Q: The target is an ESAT-6-like protein from Eubacteriales: MADVNNIKLSPEQMEAKAAEFNTRCEEFNQVVSTMRNMVTSLCDEWAGHSSQAFYDQFQSLEPSFTATSDLITSIAQQLRDVSAAMQSIDQEIAGKIGAM

The starting antibody Fv, numbered sequentially along each chain, is: VH: QVQLQESGPGLVKPSETLSLTCTVSGGSISDKRYLWGWIRQPPGKGLEWIGSIFPSGSTSYNPSLKSRVTISVDTSKNQFSLKMNSMTAADTAVYYCARERLVIEEGDTISLFTIIDYWGQGTLVTVSS VL: QSALTQPPSVSGAPGQRVAISCTGSSADIGYGNGVHWYQQLPRTAPKLLIYGSSKRASGVPDRFSGSQSGTSASLVITGLQPEDEADYFCQSGGFLGQPQVFGTGTKVTVL

A: Every structure and binding outcome here is computed rather than measured.

Q: What happens with heavy Ile110Val and light Gly97Leu?

A: The starting design has no reliable pose, so neither old residue has known contacts. The modelled interaction gets stronger, and this mutant becomes the parent, the design that further replacements build on. Heavy Val110 rests against target Leu9. Light Leu97 meets target Leu71, Ser74 and Ile75, and its backbone hydrogen-bonds to Gln78. Leucine plausibly covers a nonpolar patch that glycine cannot, though either replacement could be responsible.

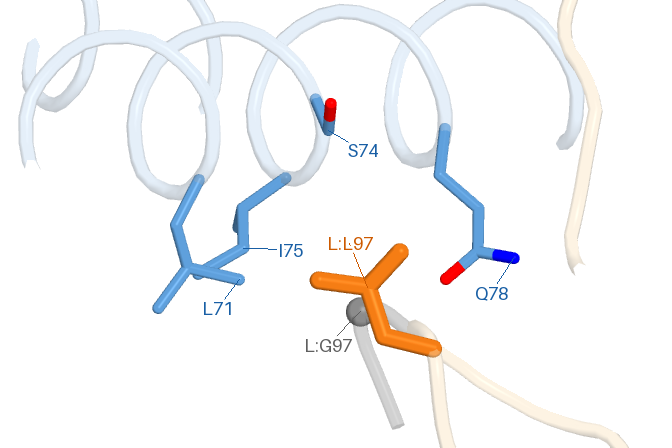
Light Gly97Leu beside target Leu71, Ser74, Ile75 and Gln78, with the old side chain gray, the new one orange and the target blue. Only one of the repeated predictions is pictured each time, with dashes for its possible hydrogen bonds; only those that persist from model to model count as bonds in the text.

Q: How about heavy Phe54Arg, Ser58Lys and Ile104Ser?

A: In the parent, Phe54 lies against target Asp81, Ser58 hydrogen-bonds to it, and Ile104 touches target Met86. The mutant comes out far behind in the prediction and is dropped. No dependable pose remains to explain why, but placing positive charges near an aspartate is evidently not enough.

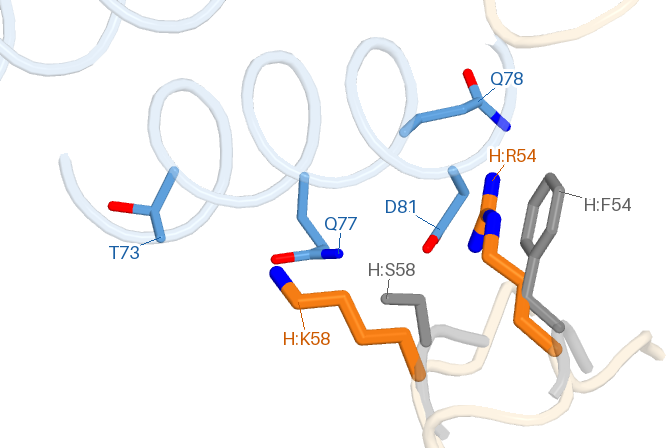
Heavy Ser58Lys and Phe54Arg laid onto the parent's pose, near target Gln77, Gln78 and Asp81.

Q: And heavy Arg33Gly, Phe54Val, Ile104Leu and Asp108Asn?

A: Arg33 lies along target Ser88 and Ile89 and forms a salt bridge with Glu92. Phe54 and Ile104 touch target Asp81 and Met86, while Asp108 has no stable partner. The set is expected to reduce affinity sharply, so the parent stays. The pose is again uncertain; removing the arginine's charge and the phenylalanine's ring may both matter.

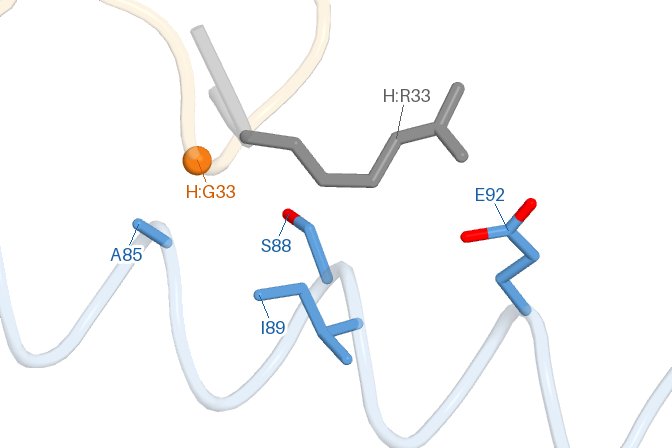
Heavy Arg33Gly laid onto the parent's pose, near target Ser88, Ile89 and Glu92.

Q: What do heavy Ser60Asn and Ile104Lys do with light Leu97Phe?

A: Heavy Ser60 only grazes target Gln78, heavy Ile104 touches Met86, and light Leu97 sits on Leu71, Ser74 and Ile75 with its backbone bonded to Gln78. This mutant comes out ahead in the prediction and becomes the parent. Heavy Asn60 and the backbone of heavy Thr59 now hydrogen-bond to target Gln78, which light Phe97 leans on. Heavy Lys104 forms a salt bridge with target Asp90. The longer reach of the amide and the new charge pair probably help.

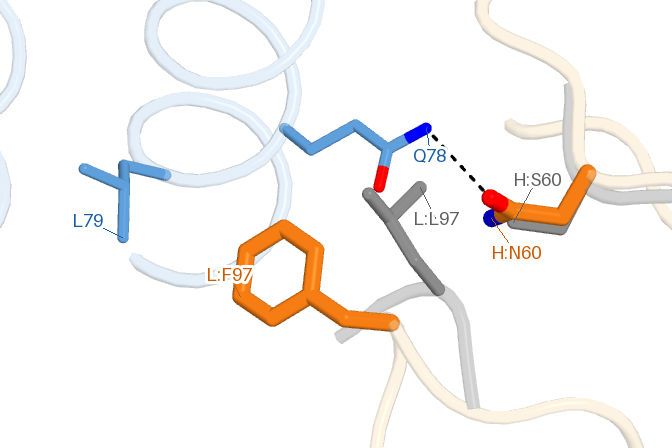
Light Leu97Phe and heavy Ser60Asn near target Gln78 and Leu79, with the old binder laid onto the new pose.

Q: What about heavy Asn60Gly and Thr109Trp?

A: Asn60 hydrogen-bonds to target Gln78, and Thr109 has no lasting contact. The modelled interaction gets weaker, and the parent is kept. Neither new residue engages the target, and heavy Thr59 also loses its bond to Gln78, suggesting that this polar cluster matters.

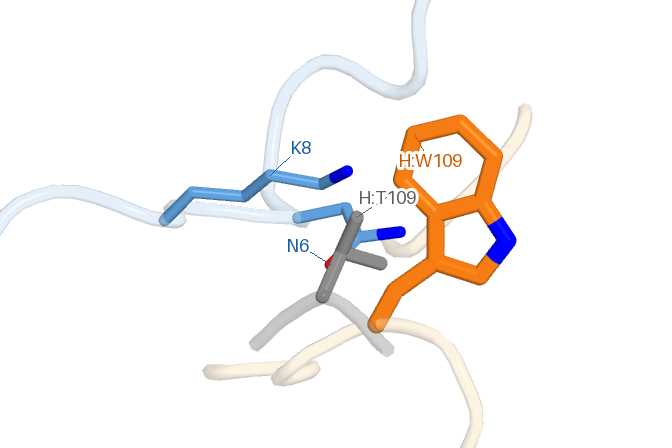
Heavy Thr109Trp near target Asn6 and Lys8.

Q: How do heavy Lys32Ala and Phe54Tyr fare with light Leu96Phe?

A: Heavy Lys32 touches target Ala84, heavy Phe54 touches Asp81, and light Leu96 touches Gln78 and Val82. These replacements are expected to enhance affinity and are carried forward. Heavy Ala32 still meets target Ala84, heavy Tyr54 spans Gln78 and Asp81, and light Phe96 covers Gln78 and Leu79. Heavy Arg101 also gains a salt bridge with target Glu92. The rings may enclose Gln78 more fully, although no replacement is tested alone.

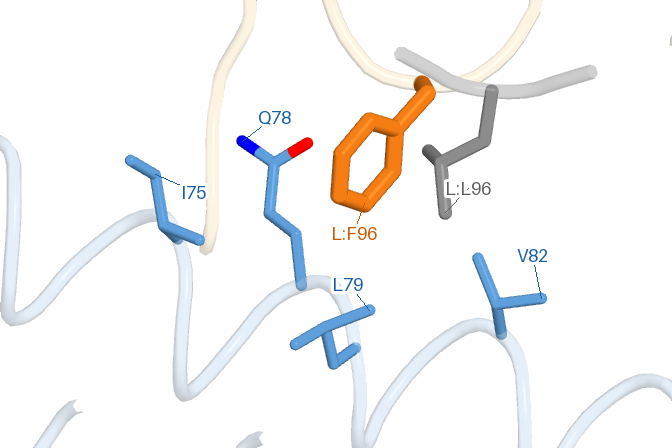
Light Leu96Phe among target Ile75, Gln78, Leu79 and Val82.

Q: Suppose heavy Ser111Thr and Thr114Ser join light Phe97Leu and Gln98Thr?

A: Of the old residues, only light Phe97 has steady contacts, with target Ser74, Ile75 and Gln78. The modelled interaction strengthens, making this the parent. Light Leu97 keeps those partners and restores the backbone bond to Gln78. Heavy Thr111 meets target Asn5, while heavy Ser114 and light Thr98 find no partner. Heavy Ser58 switches its hydrogen bond from target Asp81 to Gln78 and joins heavy Ser56 against Gln77. Closer bonding around Gln78 may explain the gain.

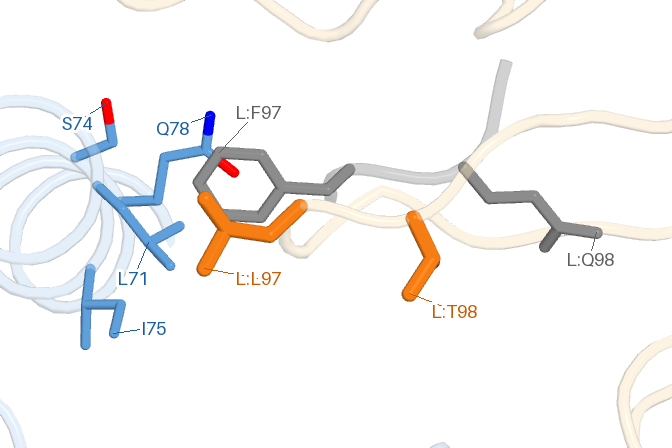
Light Phe97Leu and Gln98Thr near target Ser74, Ile75 and Gln78.

Q: What comes of heavy Thr59Ser and Phe113Tyr with light Tyr31His?

A: Heavy Thr59 bonds through its backbone to target Gln78, heavy Phe113 brushes Asn5, and light Tyr31 rests on Met1. The prediction is about level, so the parent stays. Heavy Ser59 only skims Gln78, and the other new residues make no steady contact. The old contacts therefore seem dispensable here.

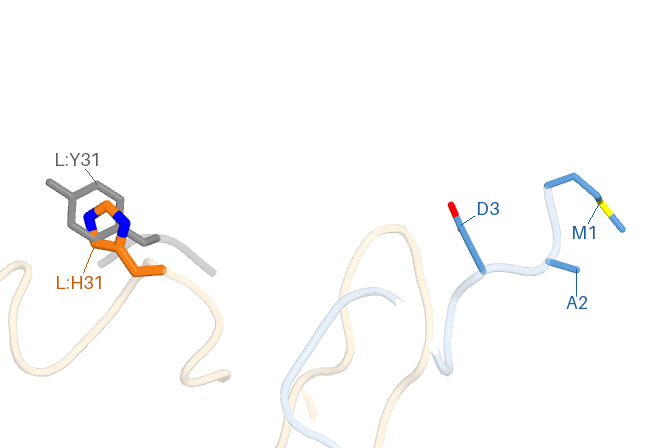
Light Tyr31His near target Met1, Ala2 and Asp3.

Q: And heavy Leu102Trp with light Tyr31Leu?

A: Heavy Leu102 lightly touches target Ala85 and Ile89, and light Tyr31 lies on Met1. The mutant falls behind in the prediction and is set aside. Heavy Trp102 presses on target Val82 and Ala85, while light Leu31 just brushes the target's N-terminus. Heavy Ser56 and Ser58 lose target Gln77, and Ser58 loses its bond to Gln78, so the bulky ring may shift the fit along the helix.

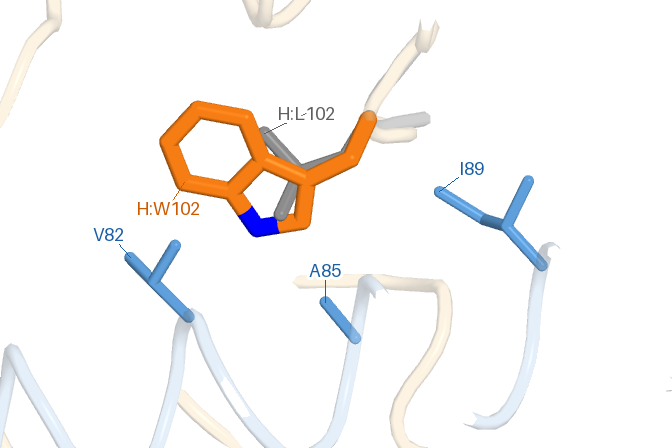
Heavy Leu102Trp near target Val82, Ala85 and Ile89.

Q: What follows from heavy Leu102Arg and Leu112Tyr?

A: Leu102 grazes target Ala85 and Ile89; Leu112 sits against Ile7 and pairs backbones with Asn5. The modelled interaction gets much weaker, and the parent stands. Arg102 touches target Ile89, and Tyr112 touches Ile7 and Met86 and hydrogen-bonds to Asp90. However, the Asn5 pairing goes, as does the hold of heavy Ser56 and Ser58 around target Gln77 and Gln78. Larger side chains may again unseat the binder.

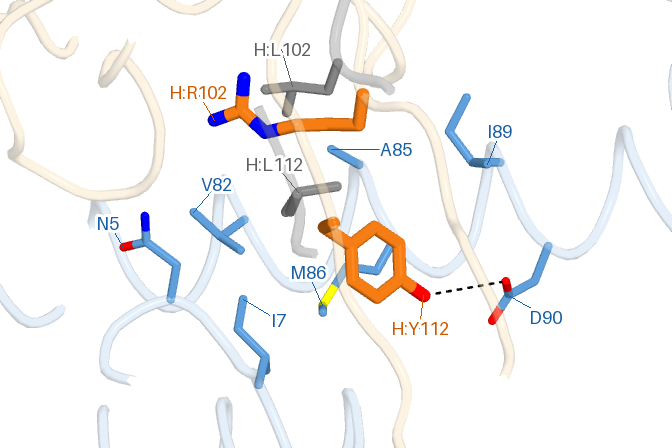
Heavy Leu112Tyr and Leu102Arg near target Asn5, Ile7, Met86, Ile89 and Asp90.

Q: How about heavy Ala32Pro, Tyr34Gln and Thr111Ala?

A: Ala32 touches target Ala84, Tyr34 brushes Ala99 and Met100, and Thr111 touches Asn5. Predicted affinity is essentially unchanged, and the parent remains. Pro32 and Ala111 keep the same partners, while Gln34 has none. Heavy Arg33 and Thr109 lose hydrogen bonds to target Gly98 and Asn6, apparently at little cost.

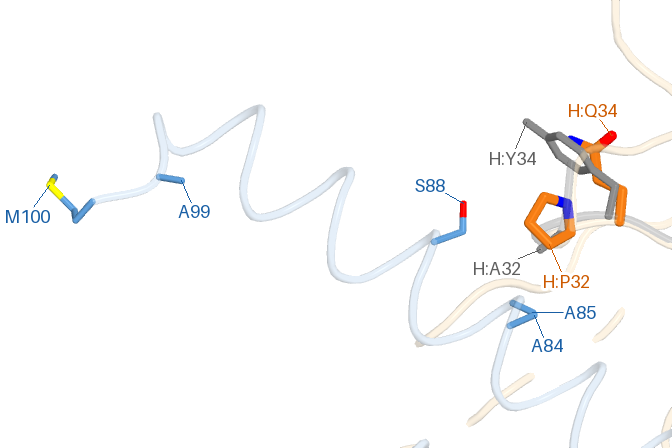
Heavy Ala32Pro and Tyr34Gln near target Ala84, Ala99 and Met100.

Q: What does heavy Thr109Phe do alongside light Gly32Leu?

A: Heavy Thr109 hydrogen-bonds to target Asn6, and light Gly32 hardly reaches Asp3. The prediction is roughly a tie, leaving the parent in place. Heavy Phe109 lies on target Asn6 and Lys8, and light Leu32 on Asp3. Nonpolar bulk probably gains little against these polar residues.

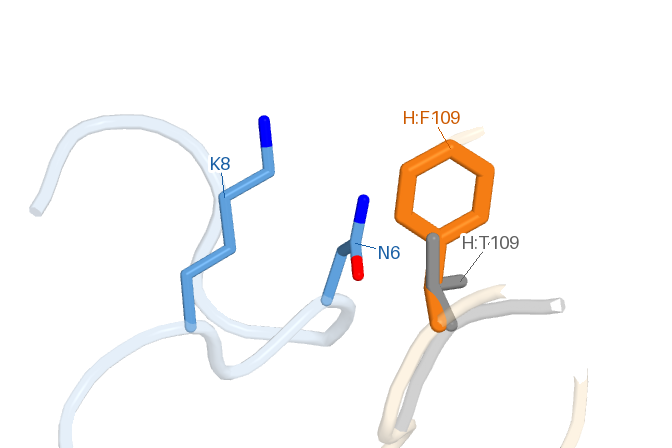
Heavy Thr109Phe beside target Asn6 and Lys8.

Q: And heavy Tyr54Phe, Asn60Ser, Thr109Pro and Thr111Ile?

A: Tyr54 touches target Gln78 and Asp81, Asn60 bonds to Gln78, Thr109 bonds to Asn6, and Thr111 touches Asn5. A large reduction in affinity is expected, so the mutant is dropped. Pro109 meets target Asn6 and Lys8, while Ile111 only skims Asn5 and Asn6. Phe54, Ser60 and heavy Ser58 all let go of target Gln78, a likely cause, though proline could also distort its loop.

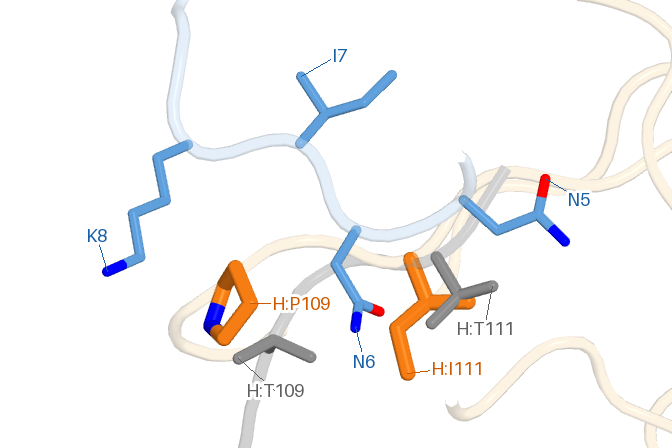
Heavy Thr109Pro and Thr111Ile along target Asn5, Asn6, Ile7 and Lys8.

Q: What happens with heavy Asp31Glu and Arg33Tyr?

A: Asp31 brushes target Ser88. Arg33 lies along target Ser88, Ile89 and Glu92, forming a salt bridge with Glu92 and a hydrogen bond to the Gly98 backbone. The mutant comes out behind in the prediction and is not kept. Tyr33 still covers that surface but offers Glu92 only a neutral hydrogen bond, while Glu31 brings negative charge close to it. Trading attraction for repulsion is the probable cost.

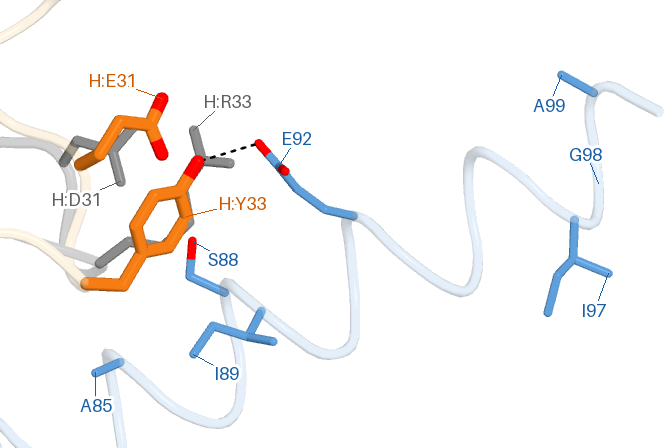
Heavy Arg33Tyr and Asp31Glu near target Ser88, Ile89, Glu92 and Gly98.

Q: How does heavy Tyr54Leu fare with light Tyr31His and Phe96Ile?

A: Heavy Tyr54 touches target Gln78 and Asp81, light Tyr31 touches Met1, and light Phe96 touches Gln78 and Leu79. The modelled interaction weakens greatly, and the parent is retained. Heavy Leu54 keeps only Asp81, light Ile96 keeps only Gln78, and light His31 grazes target Asn6. Since that histidine was tolerated earlier, the lost aromatic rings at heavy 54 and light 96 are the likelier cause.

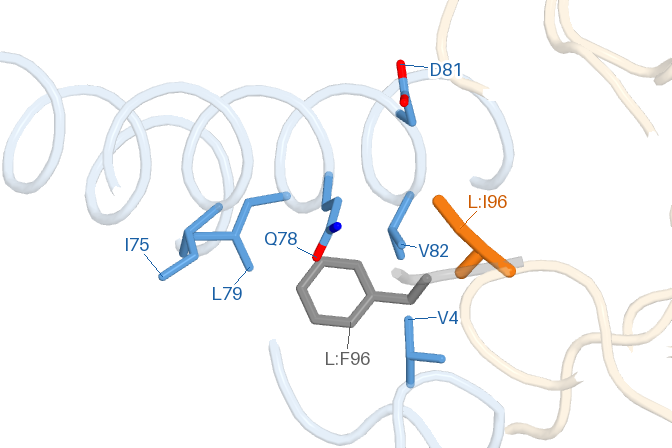
Light Phe96Ile near target Ile75, Gln78, Leu79 and Val82.

Q: What about heavy Arg101Lys, Val110Trp and Leu112Phe?

A: Arg101 forms a salt bridge with target Glu92 and bonds to the Ala99 backbone. Val110 and Leu112 pair backbones with target Ile7 and Asn5, respectively, and Leu112 also rests on Ile7. The set is expected to reduce affinity, so the parent stays. Trp110 keeps its pairing and spreads over target Leu9, Ser10, Pro11 and Met86. Phe112 touches Ile7 and Met86 but loses Asn5. Lys101 keeps the salt bridge, loses Ala99 and sits near target Lys96. Lost hydrogen bonds and like-charge repulsion may outweigh the added surface.

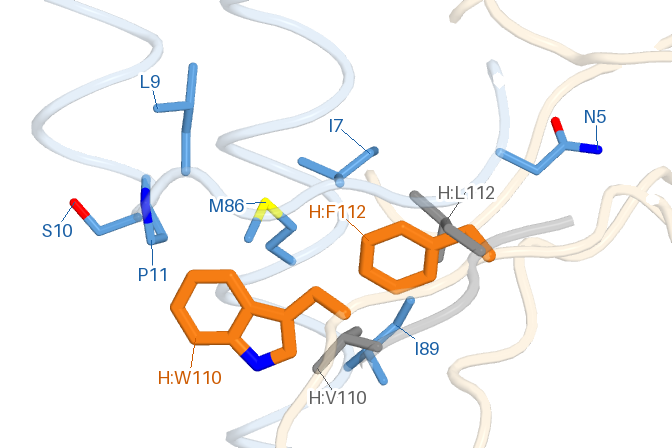
Heavy Val110Trp and Leu112Phe near target Asn5, Ile7, Leu9, Pro11 and Met86.

Q: Which design is best overall?

A: The parent established by the mutant containing heavy Ser111Thr comes out far ahead of the start in the prediction, with a confidently modelled interface: VH: QVQLQESGPGLVKPSETLSLTCTVSGGSISDARYLWGWIRQPPGKGLEWIGSIYPSGSTNYNPSLKSRVTISVDTSKNQFSLKMNSMTAADTAVYYCARERLVKEEGDTVTLFSIIDYWGQGTLVTVSS VL: QSALTQPPSVSGAPGQRVAISCTGSSADIGYGNGVHWYQQLPRTAPKLLIYGSSKRASGVPDRFSGSQSGTSASLVITGLQPEDEADYFCQSGGFFLTPQVFGTGTKVTVL

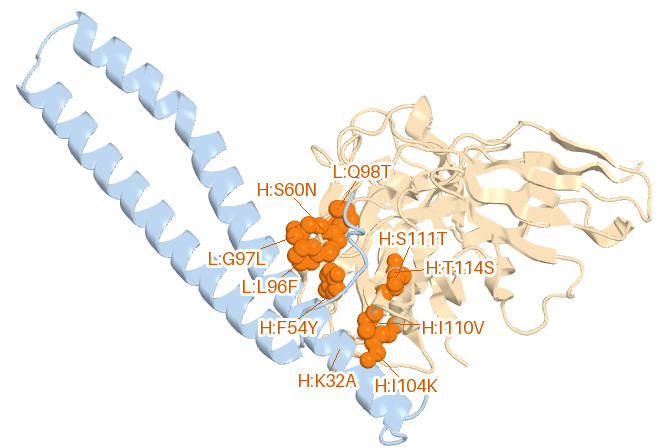
The final complex, with the target pale blue, the binder pale orange and side chains that differ from the start as orange spheres.

Q: What does this target want from a binder?

A: The predictions favor surrounding target Gln78 with aromatic rings at heavy Tyr54 and light Phe96, hydrogen-bonding side chains at heavy Ser58 and Asn60, and light Leu97, which also covers target Ile75. They favor positive charge at heavy Arg33 and Arg101 for target Glu92, and at heavy Lys104 for Asp90. Moderate nonpolar side chains at heavy Val110 and Leu112 accompany backbone pairing with target Ile7 and Asn5.

They disfavor negative charge near target Glu92, loss of the contacts around Gln78, and larger residues at heavy 102 or 112, even when these add contacts. Because replacements always come in groups, each single-position preference remains an inference.